# Tuning a minibinder against a cyanobacterial protein

The target is a putative restriction endonuclease domain-containing protein from Cyanophyceae, possibly just one domain of it.

Target sequence: MTLPTITPTLTLADFLRRPEIDESPAWEFHDRLAHQKPMPGVQHSRLQIRLAVAINAIASGWEALPELRCTFGDRSIVPDLSVLKTAELPIDSQGMVIAEGIEFAPAWAIEILSPAQGETRVIRNLTHCLAHGSQLGWLVLPRDRVVVVFLPDRAPVELAGGDRLPVLPDLDLNLTGDRLFGWLAGAASTERV

Starting binder: DIDELEKAVYPLFYRLFDAFAEAVERNGGGDPEEERRAFRAFLKDLSEAFDAVIRELRRARRR

Every structure and binding outcome here comes from computational prediction, and none from measurement.

## Step 1: Phe13Ile, Glu25Gln, Phe39Lys

The starting design is the first incumbent, or best binder so far. Its Phe13 rests on target Ala155 and Pro156, Glu25 pairs with target Arg121 and Arg124, and Phe39 meets target Glu119, Ile123 and Leu139. What follows from replacing all three?

Result: Predicted binding is reduced, and the variant cannot be placed reliably. Losing two aromatic rings and a charge probably weakens both binder helices' hold.

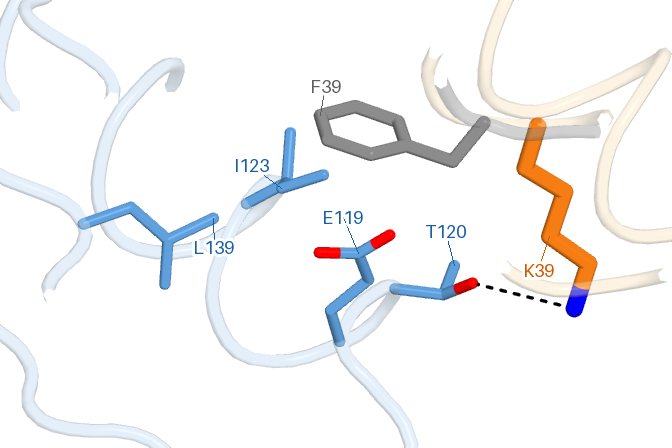
Phe39Lys near target Glu119, Ile123 and Leu139, with the old side chain gray, the new one orange and target residues blue. Here and below, any dashes link polar atoms that lie close in one sampled model; some don't hold up in repeat predictions, and the text doesn't count them.

## Step 2: Phe17Glu, Arg40Gln, Leu43Met

Phe17 touches target Thr127 and Pro156, Arg40 forms salt bridges with target Asp144 and Glu158, and Leu43 meets target Val148 and Pro156. How does this trio fare?

Result: Predicted affinity is lower, with no trustworthy pose, so the incumbent stays. Burying a charge at position 17 is one plausible cost.

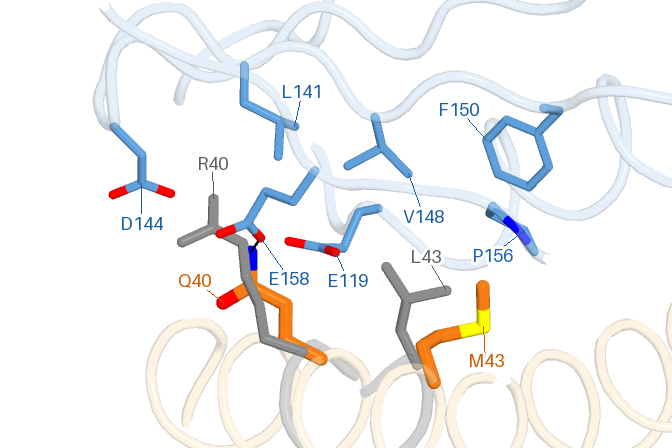
Arg40Gln and Leu43Met near target Asp144, Val148, Pro156 and Glu158.

## Step 3: Phe17Leu, Glu22Gly, Arg40Tyr

Phe17 and Arg40 change again, along with Glu22, which pairs with target Arg124 but lies near the target's like-charged Asp31. What does this combination do?

Result: Predicted binding is improved, making this the incumbent. Leu17 keeps the contact with target Thr127, Gly22 only grazes target Arg124, and Tyr40 hydrogen-bonds to target Glu119. The new bond and relief of repulsion may outweigh the lost salt bridges, though no substitution is isolated.

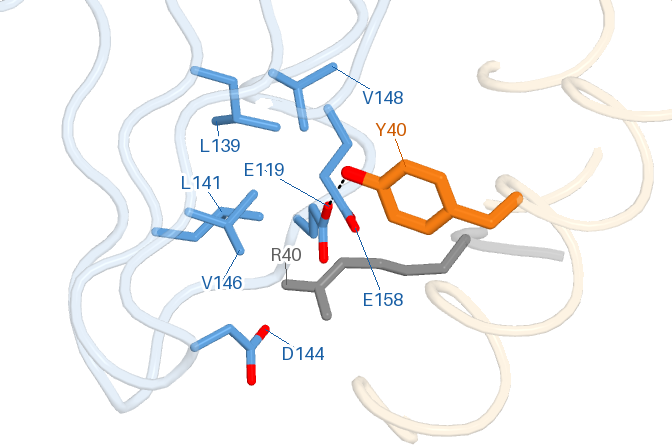
Arg40Tyr near target Glu119, Asp144 and Glu158.

## Step 4: Phe13Leu, Glu35Pro, Arg36Leu

Phe13 lies against target Ala155 and Pro156. In the second helix, Glu35 brushes target Thr120, and Arg36 pairs with target Glu119 and Asp144. How do three nonpolar replacements fare?

Result: The modelled interaction gets much weaker and the pose uncertain, so they are dropped. Proline may disrupt the helix, and Leu36 cannot form salt bridges.

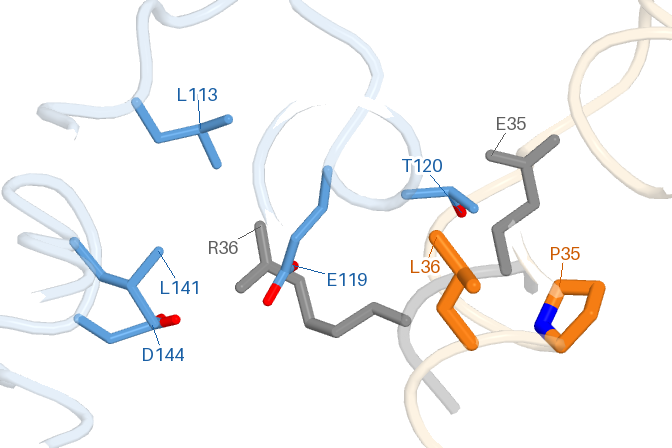
Arg36Leu and Glu35Pro, overlaid on the earlier design's pose, near target Glu119, Thr120 and Asp144.

## Step 5: Phe13Leu, Arg15Leu, Glu35Gln

Phe13Leu now accompanies changes to two marginal contacts: Arg15 by target Ala131, and Glu35 by target Thr120. Which way does the prediction move?

Result: The set is predicted to impair binding and is discarded. Leu15 settles on target Ala131, Gln35 makes no lasting contact, and Leu13 loses target Pro156. Binder Leu17 shifts from target Thr127 to Pro156, perhaps compensating poorly for the missing ring.

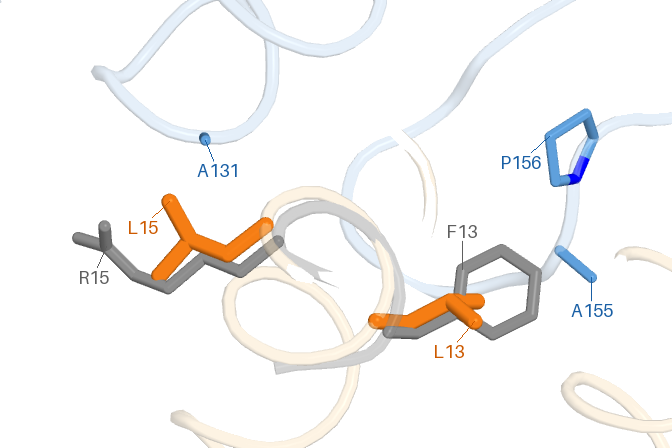
Phe13Leu and Arg15Leu near target Ala131, Ala155 and Pro156.

## Step 6: Tyr10Glu, Asp18Ser, Gly22Glu

Tyr10 lies along the target loop from Pro152 to Arg154. Asp18 pairs with target Arg75 and Arg124 and hydrogen-bonds to target Thr127, while Gly22 skims that Arg124. What happens when the acidic groups are redistributed?

Result: Predicted affinity is far lower, no dependable pose emerges, and the incumbent stands. Restoring Glu22 apparently cannot offset losing both the ring and Asp18's salt bridges.

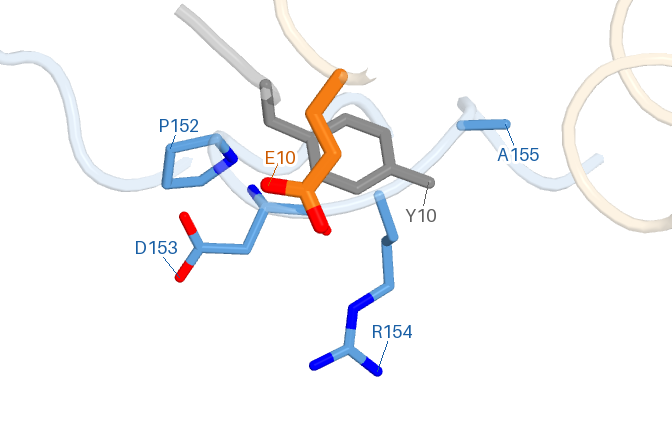
Tyr10Glu near target Pro152, Asp153, Arg154 and Ala155.

## Step 7: Glu35Gln, Arg36Lys, Phe39Val

Glu35 brushes target Thr120, Arg36 pairs with target Glu119 and Asp144, and Phe39 rests on target Ile123. How does the second helix respond to these replacements?

Result: The modelled interaction gets stronger, and all three carry forward. Lys36 keeps the bridge to target Glu119, despite lying near target Arg143. Gln35 and Val39 touch only lightly, but binder Tyr40 now nestles against target Glu119 and Ile123. The smaller valine may make room for it.

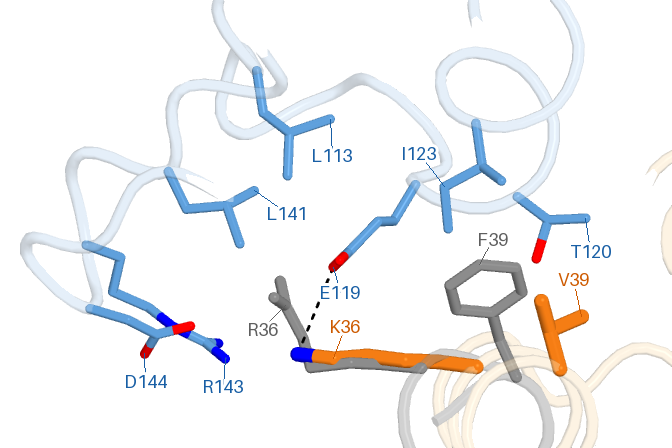
Arg36Lys and Phe39Val near target Glu119, Ile123, Arg143 and Asp144.

## Step 8: Lys36Arg

Lys36 pairs with target Glu119, close to target Arg143. What does restoring arginine alone do?

Result: Predicted binding is reduced, so lysine stays. Arg36 retains those neighbours and adds a salt bridge to target Asp144. The contacts do not explain the loss, but they show that an extra bridge guarantees nothing.

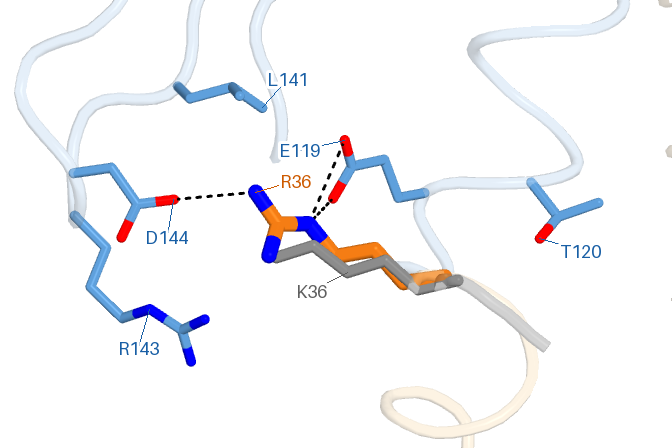
Lys36Arg near target Glu119, Arg143 and Asp144.

## Step 9: Pro11Arg

Pro11, in the first helix, just reaches target Ala131. Does it matter what sits here?

Result: Arginine is predicted to improve binding and joins the incumbent. It only brushes target Leu130 and Ala131, so the benefit may come from removing proline, which lacks the backbone NH that helices use for hydrogen bonding.

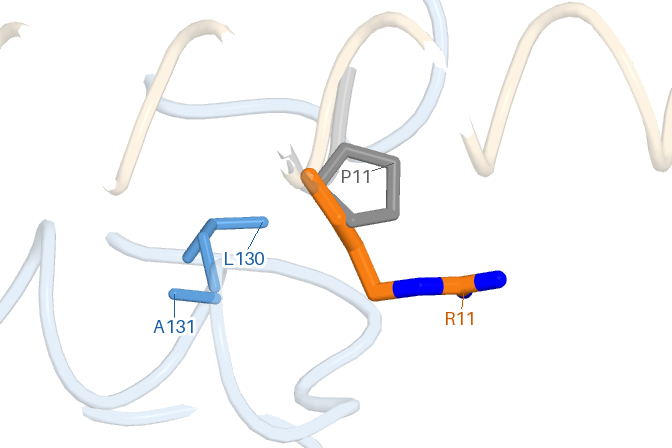
Pro11Arg near target Leu130 and Ala131.

## Step 10: Phe13Met, Arg15Gln, Gln35Glu

Phe13 meets target Ala155 and Pro156, Arg15 skims target Ala131 and His132, and Gln35 grazes target Thr120. What do these three exchanges bring?

Result: Predicted affinity is much lower, and none is kept. Contacts change little: Met13 keeps both partners, Gln15 loses target His132, and binder Glu25 slips off target Thr120. The lost ring or the more negative charge could contribute, but the cause is unresolved.

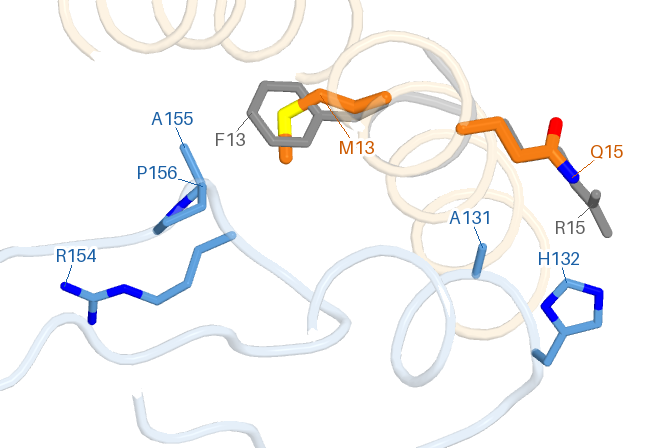
Phe13Met and Arg15Gln near target Ala131, His132, Ala155 and Pro156.

## Step 11: Arg11Lys, Val39Lys, Tyr40Ile

Arg11 brushes target Leu130 and Ala131, and Val39 brushes target Thr120 and Ile123. Tyr40 leans on that Ile123 and hydrogen-bonds to target Glu119. How do two lysines and an isoleucine compare?

Result: Predicted binding is sharply reduced, without a reliable pose, and the incumbent remains. Isoleucine cannot supply tyrosine's hydrogen bond, and Lys39, as in step 1, probably puts charge beside a nonpolar surface.

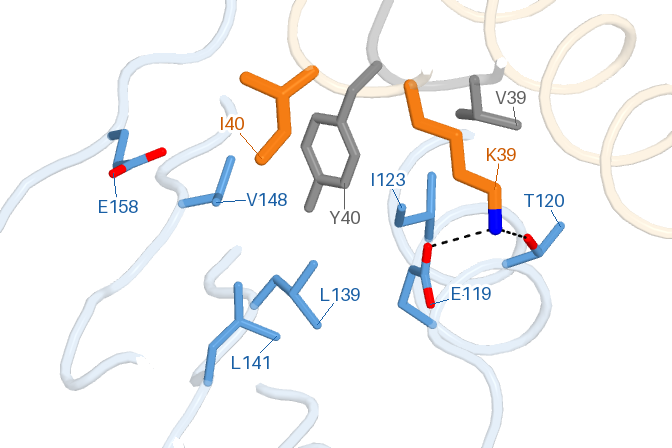
Tyr40Ile and Val39Lys near target Glu119, Thr120 and Ile123.

## Step 12: Glu6Val

Glu6, early in the first helix, has no persistent target contact. What difference does valine make?

Result: Predicted affinity is higher, giving a new incumbent. Val6 rests against target Asp153, where a glutamate would plausibly be repelled. The gain comes although binder Tyr14 loses a hydrogen bond to the backbone of target Arg154, and binder Lys36 loses a bridge to target Asp144.

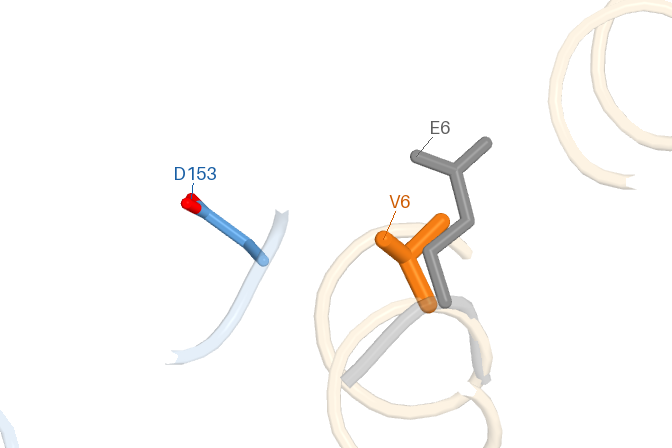
Glu6Val near target Asp153.

## Step 13: Phe13Glu, Leu16Ile, Ala38Leu

Phe13 now rests on target Pro156, while Leu16 and Ala38 make no regular contact. What happens when all three change?

Result: The modelled interaction gets far weaker, and the variant is set aside. Glu13 only skims target Ala155 and Pro156, and Ile16 and Leu38 stay off the interface. Binder Val6 also leaves target Asp153. Position 13 is the likeliest cause, being the one at the interface.

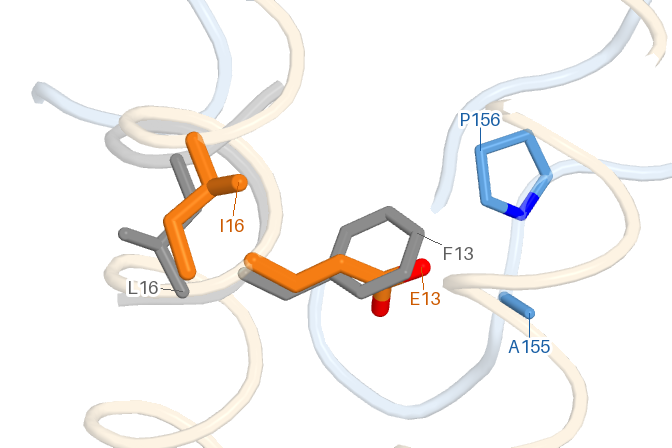
Phe13Glu and Leu16Ile near target Ala155 and Pro156.

## Step 14: Ala41Gly

Ala41, in the second helix, makes no sustained target contact. Does its methyl group matter?

Result: Predicted binding is essentially unchanged, so alanine stays. Gly41 likewise sits off the interface, which probably explains the tolerance. Binder Lys36 regains its bridge to target Asp144 without evident benefit.

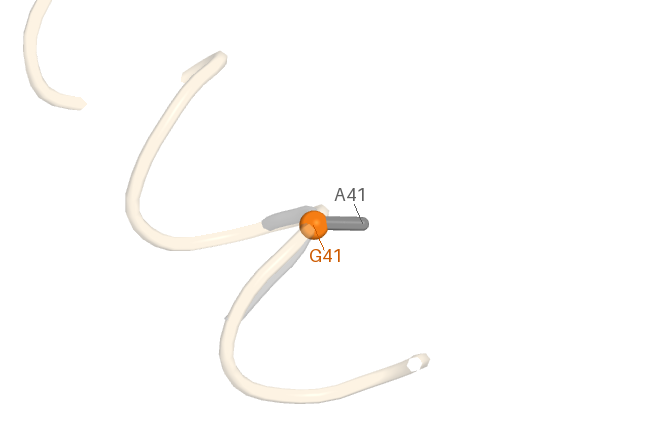
Ala41Gly, with no target residue close enough to draw.

## Step 15: Leu43Met

Leu43 sits against target Pro156. How does a longer, more flexible side chain compare?

Result: Predicted affinity is about the same, and leucine is retained. Met43 reaches target Phe150 as well as Pro156. Either hydrophobic residue seems to serve, so methionine was probably not the problem in step 2.

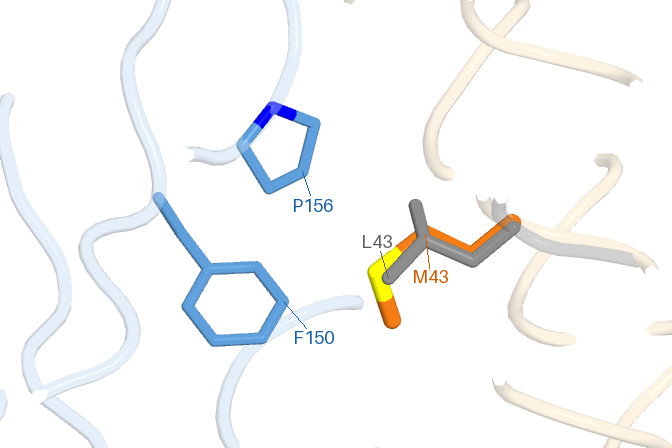
Leu43Met near target Phe150 and Pro156.

## Step 16: Phe13Glu

Phe13 covers target Pro156. What does glutamate do here on its own?

Result: It is predicted to impair binding severely and is rejected. Glu13 hardly reaches target Ala155 and Pro156, while binder Val6 and Glu25 lose packing against target Asp153 and Arg121, respectively. A carboxylate likely suits this nonpolar patch poorly, and this substitution could alone account for step 13.

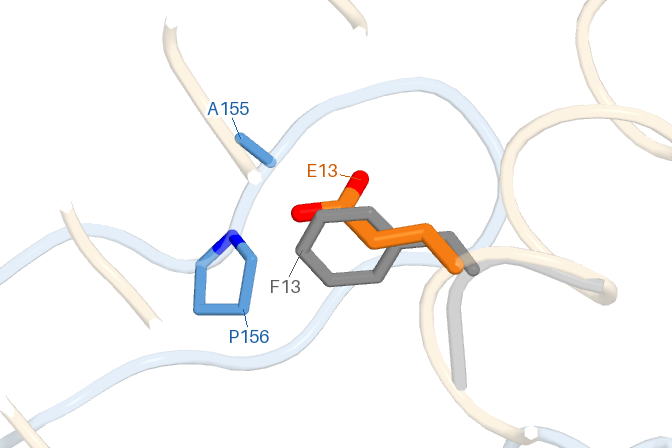
Phe13Glu near target Ala155 and Pro156.

## Step 17: Tyr10Arg

Tyr10 lies across target Asp153, Arg154 and Ala155. How does a positive side chain fare on this loop?

Result: Predicted binding is greatly reduced, so tyrosine stays. Arg10 touches target Pro152 and Arg154 but forms no salt bridge with target Asp153, which binder Val6 also lets go of. The loop appears to favor a broad, uncharged ring.

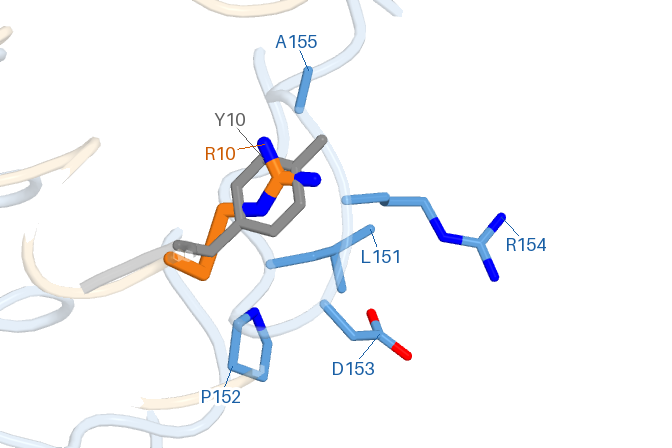
Tyr10Arg near target Pro152, Asp153, Arg154 and Ala155.

## What this target wants from a binder

The best design is the incumbent from step 12, with a confidently modelled interface and far higher predicted affinity than the start. It carries Glu6Val, Pro11Arg, Phe17Leu, Glu22Gly, Glu35Gln, Arg36Lys, Phe39Val and Arg40Tyr.

Final binder: DIDELVKAVYRLFYRLLDAFAGAVERNGGGDPEEQKRAVYAFLKDLSEAFDAVIRELRRARRR

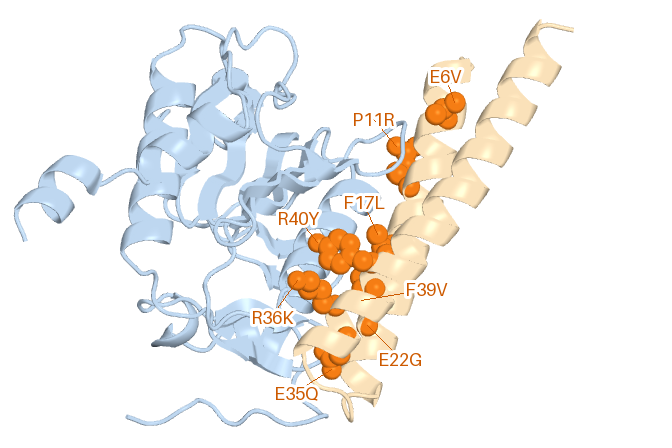
The final complex, with the target pale blue, the binder pale orange and side chains that differ from the start as orange spheres.

On the binder's first helix, the predictions favor uncharged cover for the target's 152–156 loop: valine at 6 and aromatic rings at 10 and 13. Tyr14, never varied, spans target Thr127, Leu130, Ala131, Phe150, Leu151 and Pro156, while Leu17 meets target Thr127. Farther along, acidic Asp18 and Glu25 engage target Arg75, Arg121 and Arg124, though neither was changed alone.

On the second helix, they favor lysine over arginine at 36, beside target Glu119. Small, nonpolar Val39 and hydrogen-bonding Tyr40 share target Ile123, and leucine or methionine at 43 covers target Pro156.

The predictions argue against glutamate at binder positions 6 and 13, arginine at 10 and proline at 11. With less certainty, because other substitutions came along, they also disfavor nonaromatic residues at 13, glutamate at 17, proline at 35 and lysine at 39. Chasing a salt bridge to target Asp144 brings no predicted advantage.